The target is small ribosomal subunit protein bS6 from Actinomycetota, a component of the bacterial ribosome. Its binding site is a face of β-sheet with the adjoining loops, where nonpolar side chains lie among many positively charged ones.

Target sequence: MRRYEMMIIVTDTLEEEAAVAAFDRAKDILAQQGGTLLDEAWWGRRKLAYEINKRDFGYYGVLDFEGTSEAVAELERLLKISDDIVRFKTVRPEIRVRASA

The starting design is a helical minibinder of 82 residues: GPEEEERQRNMAELARIAEEMSEEDLFSLVNYAMAAEEENATDFSGLAQFPNGERLRSLFERLSLDDVLEVVINVLIELHRQ

Predicted structure:
């Protein structure tokens, strides 16, 4: 079991209620894989300040959780094949905490 | 050692730049970096459009994109926790 944070970007072609549902499905998958959700953040629809190729809008959310590397791999696999998920990135909070001095 | 110390210094500099960015600029930088990682990009000339673009380009060239993303996503998450 390790601590992870995952940023998830949901397609802006959905209405917000449907985008929240896509985010909720990611939480359901995490629970099914034996992960424990510690916190979540829904940042809503965001427009990028600069035009970077294609569909620069999206709904942004973050999951803060504990899980095995196997649970993370399965969650990532399912998000990759989802039509509603544009991008996601998993990071490890333990790397960032060393900068507190 | 010296290589790890340089890496830490570069990551700290990137964090400092990211902390000074507007939320909109930081979201755009994160999205740029995620796309660059997906494409295995080695050309970061597009960063010239950002504030501190030359510094950002130099840091992207010196760090792995995994390290870049860990720094900038962490800054973005911490910004939203306030």
């Amino acid at each position: 079991m390790r601590r992870y944070e995952m940023m998830i970007i949901v397609t802006d072609t959905l209405e917000e209620e449907a985008a929240v549902a896509a985010f909720d499905r990611a939480k359901d998958i995490l629970a099914q894989q034996g992960g424990t959700l510690l916190d979540e953040a829904w940042w809503g629809r965001r427009k990028l300040a600069y035009e970077i190729n294609k569909r620069d809008f999206g709904y942004y959310g973050v999951l803060d959780f504990e899980g095995t590397s196997e649970a993370v791999a399965e969650l990532e696999r399912l998000l990759k094949i989802s039509d509603d998920i544009v991008r996601f990135k998993t990071v490890r909070p333990e790397i960032r905490v060393r900068a507190s001095a | 050692g010296p290589e790890e110390e340089e890496r830490q210094r570069n990551m700290a500099e990137l964090a400092r730049i990211a902390e000074e960015m507007s939320e909109e600029d930081l979201f755009s930088l994160v999205n740029y970096a995620m796309a660059a990682e997906e494409e295995n990009a080695t050309d970061f000339s597009g960063l010239a459009q950002f504030p501190n673009g030359e510094r950002l380009r130099s840091l992207f060239e010196r760090l792995s994109l995994d390290d870049v993303l860990e720094v900038v996503i962490n800054v973005l998450i911490e910004l939203h926790r306030q």

On the target, Met7, Ile9, Trp43, Val62 and Val91 offer nonpolar surface, while Arg46, Arg87 and Lys89 offer charge. The binder meets them mainly with helices 2 and 5. All structures and binding effects here, however plausible, are computed rather than measured. Each mutant is compared with the parent, meaning the best design so far.

It would seem that p.Glu70Gln, in helix 5, leaves predicted affinity for the target much higher. Glu70 rests against target Val91; glutamine keeps that contact, reaches target Arg92 and hydrogen-bonds to its backbone. An amide can donate a hydrogen bond where a carboxylate cannot, which may explain the gain. This mutant becomes the parent.

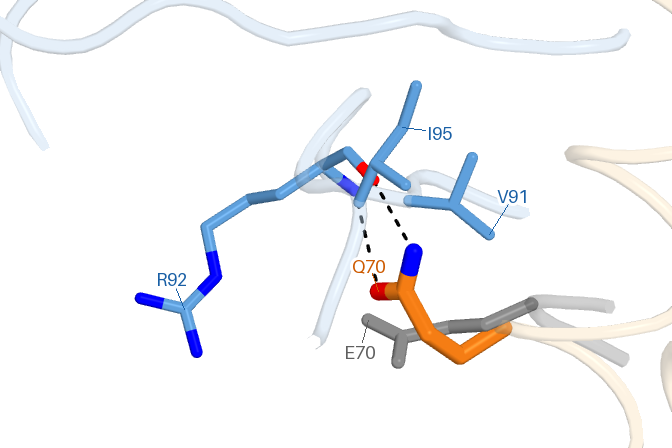
The p.Glu70Gln change, with the old side chain gray, the new one orange, and target Val91, Arg92 and Ile95 blue. Only one of the repeated predictions is pictured each time, with dashes for its possible hydrogen bonds; the text goes by what most predictions agree on, which may be fewer bonds.

Swap in p.Phe27Tyr and p.Ala35Val, both in helix 2, and the design is predicted to bind more strongly. Tyrosine keeps the ring's contacts with target Trp43, Arg46 and Tyr60 but loses Leu48. Ala35 lies against target Asn53, whereas valine only grazes Asn53 and Arg87. These contacts do not explain the gain or single out either change, and both are carried forward.

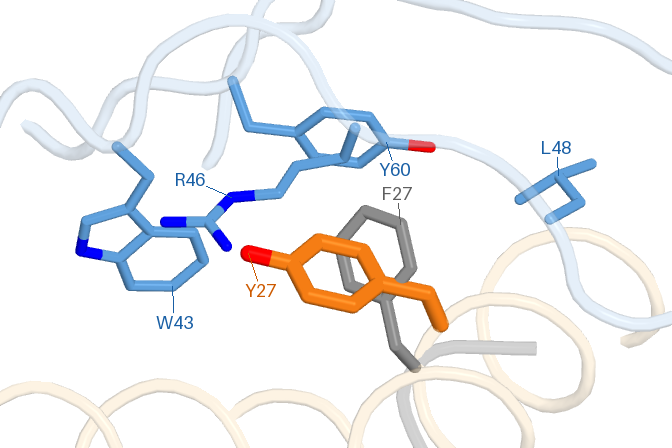
The p.Phe27Tyr change beside target Trp43, Arg46, Leu48 and Tyr60.

The changes are p.Pro51Val and p.Glu78Gln; the modelled hold is neither tighter nor looser. Binder loop position 51 has no lasting target contact with either side chain. In helix 5, position 78 trades a faint contact with target Arg96 for one with Glu94. The parent stays.

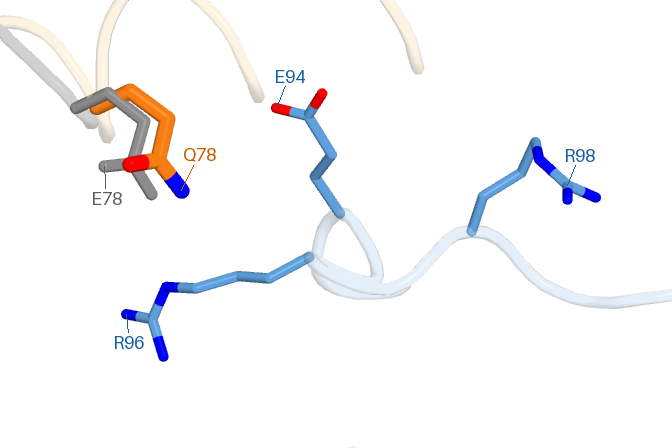
The p.Glu78Gln change with target Glu94, Arg96 and Arg98.

Swapped into the parent, p.Leu76Trp severely impairs predicted binding and is dropped. Leu76 in helix 5 sits against target Trp43. Tryptophan also reaches target Met7 and Val62, but binder Ile77 loses its own contact with Trp43. The bulky ring probably disturbs a close fit, so touching more residues need not help.

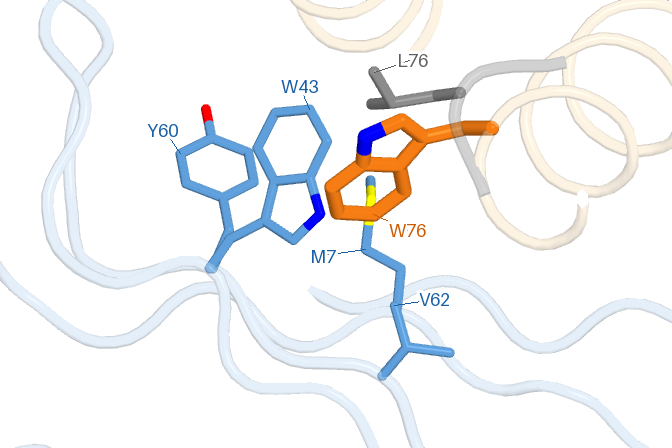
The p.Leu76Trp change among target Met7, Trp43, Tyr60 and Val62.

It appears that p.Tyr32Gln leaves computed affinity about where it was. This helix 2 side chain moves from target Ile52 to Tyr50, and binder Ser28 loses its hydrogen bond to the backbone of target Ala49. The aromatic ring seems dispensable, but the parent is retained.

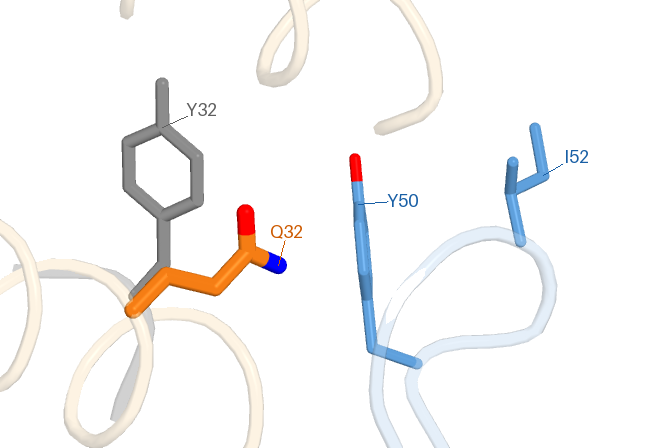
The p.Tyr32Gln change near target Tyr50 and Ile52.

Put p.Glu23Lys and p.Glu24Lys into helix 2 and the mutant is expected to bind much like the parent. Position 23 loses its salt bridge to target Arg46, position 24 still meets target Ala49, and binder His80 gains a hydrogen bond to target Trp43. The bridge may be worth little, or its loss may be offset. Neither change is kept.

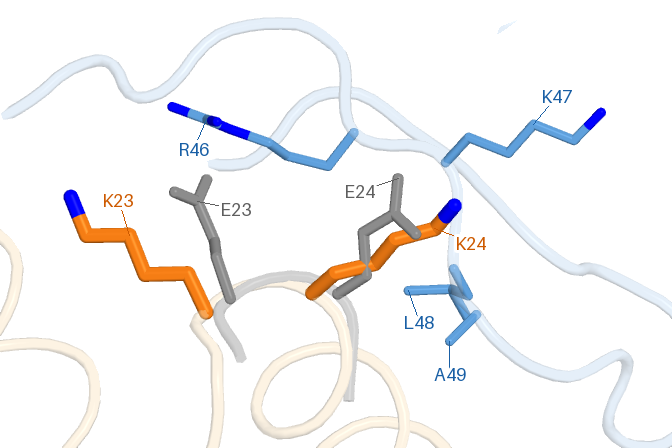
The p.Glu23Lys and p.Glu24Lys changes with target Arg46, Lys47, Leu48 and Ala49.

With p.Gln49Leu in helix 3, the predicted grip neither tightens nor loosens. Glutamine leans on target Tyr50, while leucine merely brushes Tyr50 and Glu51. A nonpolar side chain presumably gains little unless it is buried, and Gln49 stays.

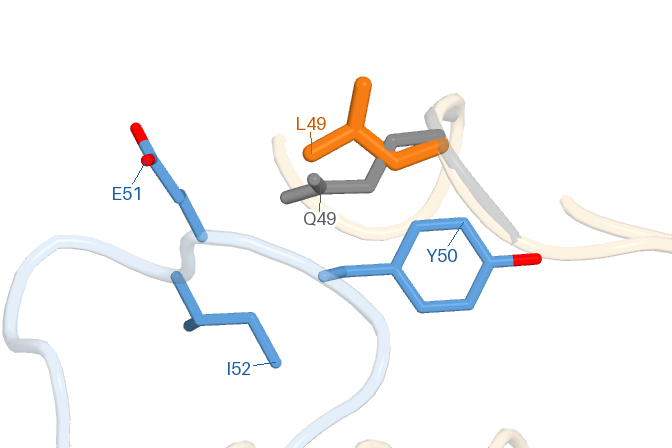
The p.Gln49Leu change beside target Tyr50, Glu51 and Ile52.

Introduced into the parent, p.Asn74His does not appreciably alter modelled binding. This helix 5 position exchanges a marginal contact with target Glu5 for an equally marginal one with Arg96. Neither side chain finds a firm partner, and the parent stands.

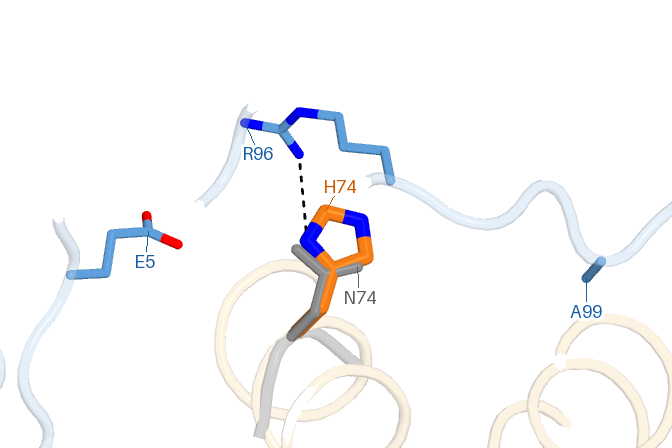
The p.Asn74His change with target Glu5, Arg96 and Ala99.

Together, p.Tyr27Phe and p.Glu38Arg would seem to leave predicted affinity lower. Phe27 regains target Leu48. Further along helix 2, Glu38 pairs with target Arg87, whereas arginine bridges to target Asp56 and puts a positive charge beside Arg87. Binder Ser28 also loses its hydrogen bond to target Ala49. Repulsion is a plausible cause, though the missing tyrosine hydroxyl may contribute. Both changes are dropped.

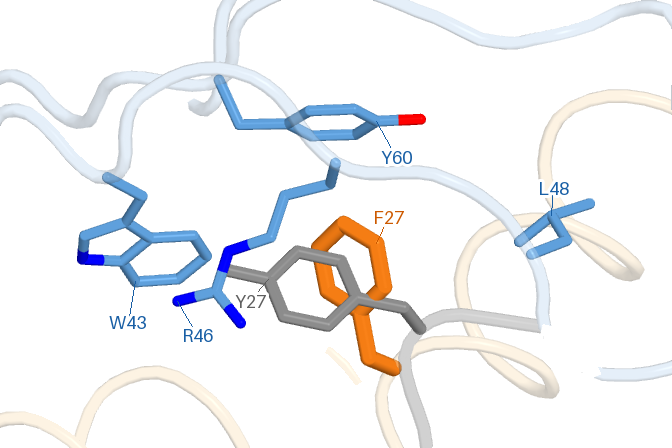
The p.Tyr27Phe change beside target Trp43, Arg46, Leu48 and Tyr60.

Swap in p.Glu23Asp and p.Leu69Ile and the binder is predicted to end up weaker. The shorter aspartate loses the bridge to target Arg46. Position 69 in helix 5 still touches target Lys89, but binder Met34 loses target Ile9 and Phe88. Because losing that bridge is tolerated in the double lysine mutant, suspicion falls on the β-branched isoleucine, although it is not tested alone. The parent stays.

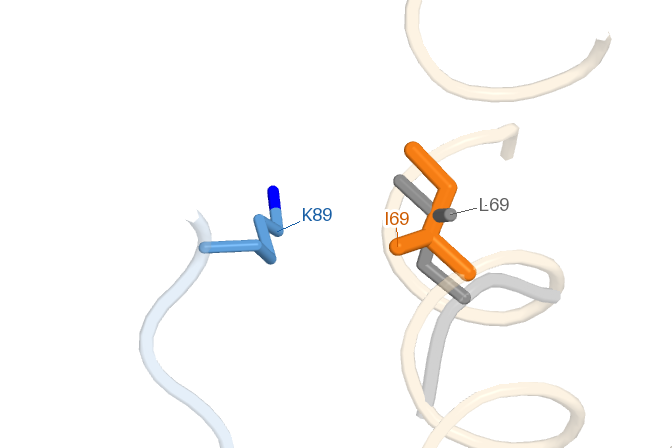
The p.Leu69Ile change next to target Lys89.

The change is p.Asn74Gly; the computed hold on the target is tighter. Asparagine only skims target Glu5, and glycine only skims Arg96. Elsewhere, however, helix 1 engages: binder Met11 meets target Val97, and binder Ala15 meets target Arg98 and Ala99, while binder Gln70 loses target Val91. Removing the side chain may let the target's C-terminal tail settle closer, which histidine would not allow. This mutant becomes the parent.

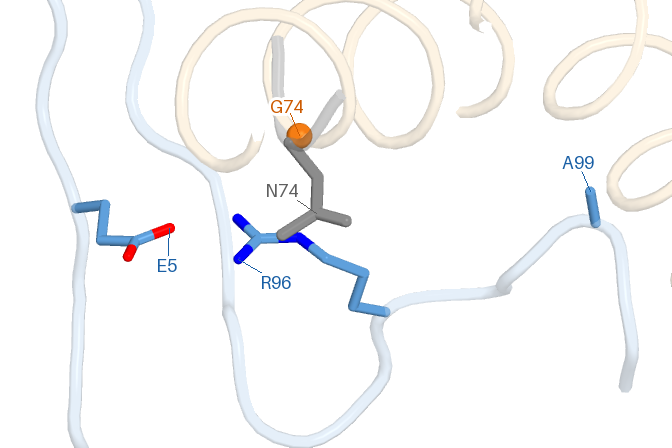
The p.Asn74Gly change with target Glu5, Arg96 and Ala99.

Placed in this parent, p.Asn31Tyr makes little difference to predicted binding. Asn31 in helix 2 touches target Leu48. Tyrosine adds target Ile9, Ile52, Asn53, Arg55, Val86 and Arg87, with a hydrogen bond to Arg55. Binder Val30 loses target Met7, but the contacts do not really explain why so broad a footprint brings no gain. Asn31 is retained.

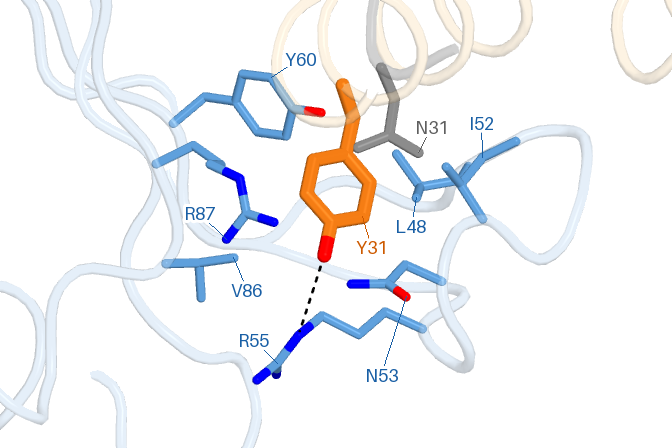
The p.Asn31Tyr change among target Leu48, Ile52, Asn53, Arg55 and Arg87.

It would seem that p.Gln70Asp lowers expected affinity. Glutamine hydrogen-bonds to the backbone of target Arg92 and lies against Ile95, whereas aspartate contacts only Val91. Both acidic residues tried here lack the backbone bond and fare worse, which supports a need for a donor. Gln70 stays.

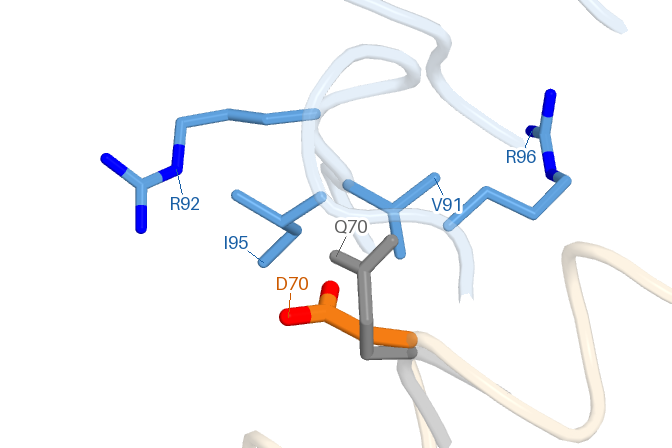
The p.Gln70Asp change with target Val91, Arg92, Ile95 and Arg96.

Bring in p.Asn31Met and the mutant is modelled as binding much like the parent. Methionine keeps target Leu48 and adds Ile9 and Ile52, while binder Ala15 loses target Arg98. As with tyrosine, extra bulk here seems tolerated but unrewarded, and the change is not kept.

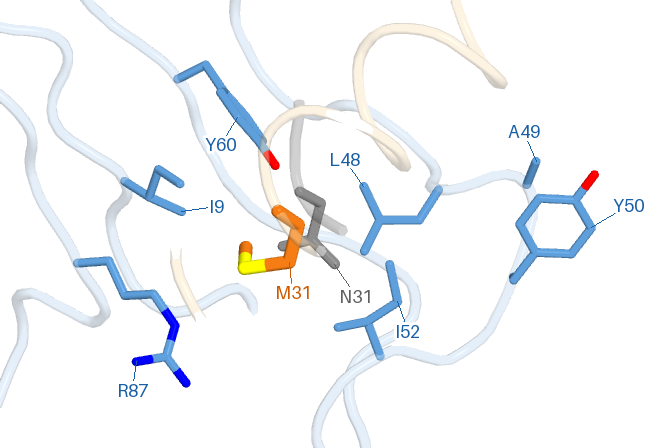
The p.Asn31Met change near target Ile9, Leu48 and Ile52.

With p.Met34Asp in helix 2, the predicted hold is far looser. Methionine nestles among target Met7, Ile9, Arg87 and Phe88; aspartate keeps only Arg87, forming a salt bridge. That bridge probably cannot repay the lost nonpolar packing and the cost of stripping water from a carboxylate. Met34 stays.

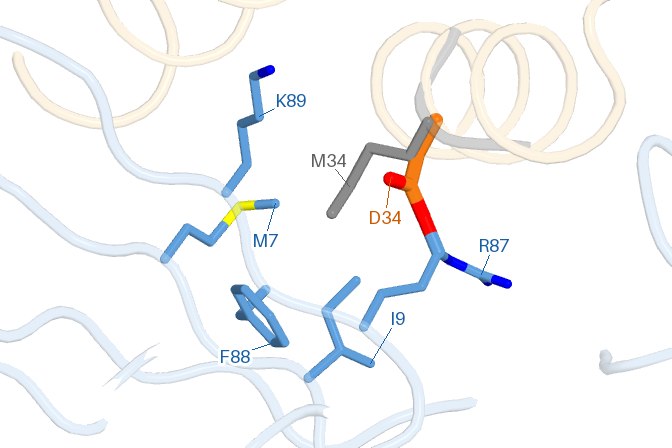
The p.Met34Asp change among target Met7, Ile9, Arg87 and Phe88.

Swapped into the parent, p.Tyr27Lys greatly impairs computed binding and is dropped. Tyrosine spans target Trp43, Arg46 and Tyr60, but lysine touches only Arg46, bringing like charges together. Binder Glu23 also loses its bridge to that arginine, and binder Met34 loses target Met7. Lost aromatic packing and repulsion probably both contribute.

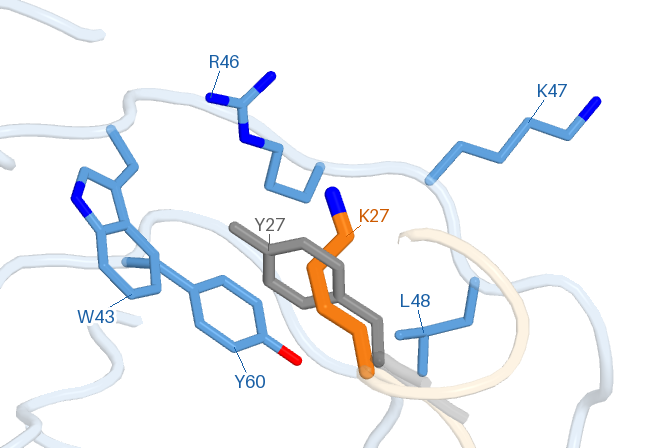
The p.Tyr27Lys change beside target Trp43, Arg46 and Tyr60.

The pair p.Ala12Ile and p.Asn31Tyr appears to leave predicted affinity where it was. In helix 1, Ala12 hardly reaches the target's tail, while isoleucine rests on its Ala99. Tyr31 again spreads from target Leu48 onto neighbours including Ile9, Ile52 and Arg87. Added contact once more brings no evident benefit, so the parent stands.

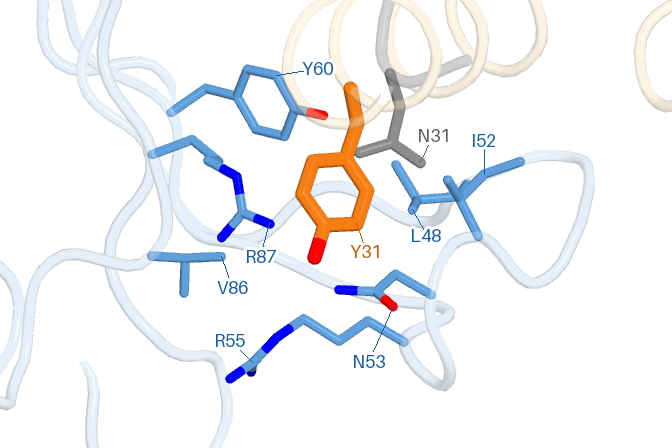
The p.Asn31Tyr change with target Leu48, Ile52, Arg55, Val86 and Arg87.

Swap in p.Ala12Leu and p.Glu78Lys and the design is expected to bind more weakly. Leucine, like alanine, only brushes the target's tail. In this parent Glu78 forms salt bridges with target Arg96 and Arg98; lysine loses them, and helix 1 loses some tail contacts too. Charge reversal is the likelier cause, though it is not isolated. The earlier tolerance of Gln78 may reflect a parent without those bridges. Neither change is kept.

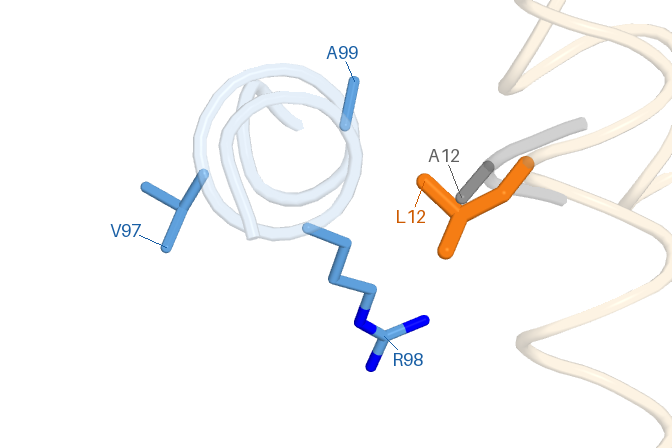
The p.Ala12Leu change near target Val97, Arg98 and Ala99.

The best design of the series carries p.Phe27Tyr, p.Ala35Val, p.Glu70Gln and p.Asn74Gly. It is predicted to bind far better than the start, and its interface is modelled with confidence.

Its sequence: GPEEEERQRNMAELARIAEEMSEEDLYSLVNYAMVAEEENATDFSGLAQFPNGERLRSLFERLSLDDVLQVVIGVLIELHRQ

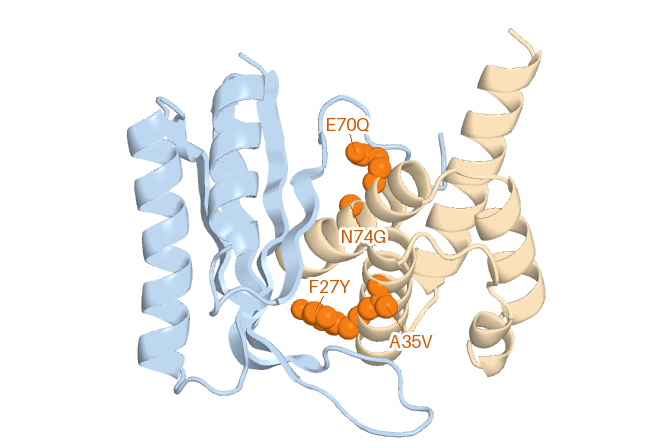
The whole final complex, with the target pale blue, the binder pale orange and the side chains that differ from the start as orange spheres.

For this target, the predictions favor a closely fitted nonpolar core on the sheet. On the binder, that means an aromatic ring at 27 against target Trp43, Arg46 and Tyr60, methionine at 34 over target Met7 and Ile9, and leucine at 76, alongside binder Ile73 and Ile77. Toward the target's tail, they favor a neutral hydrogen-bond donor at binder position 70 and glycine at 74. Glutamates at 38 and 78, facing target arginines, and leucine at 69 seem worth keeping, though that evidence comes from paired changes.

The predictions argue against lysine at 27, aspartate at 34, an acid at 70 and tryptophan at 76. Binder positions 31, 32 and 49 accept the alternatives tried, but even a much wider footprint at 31 brings no predicted gain in affinity.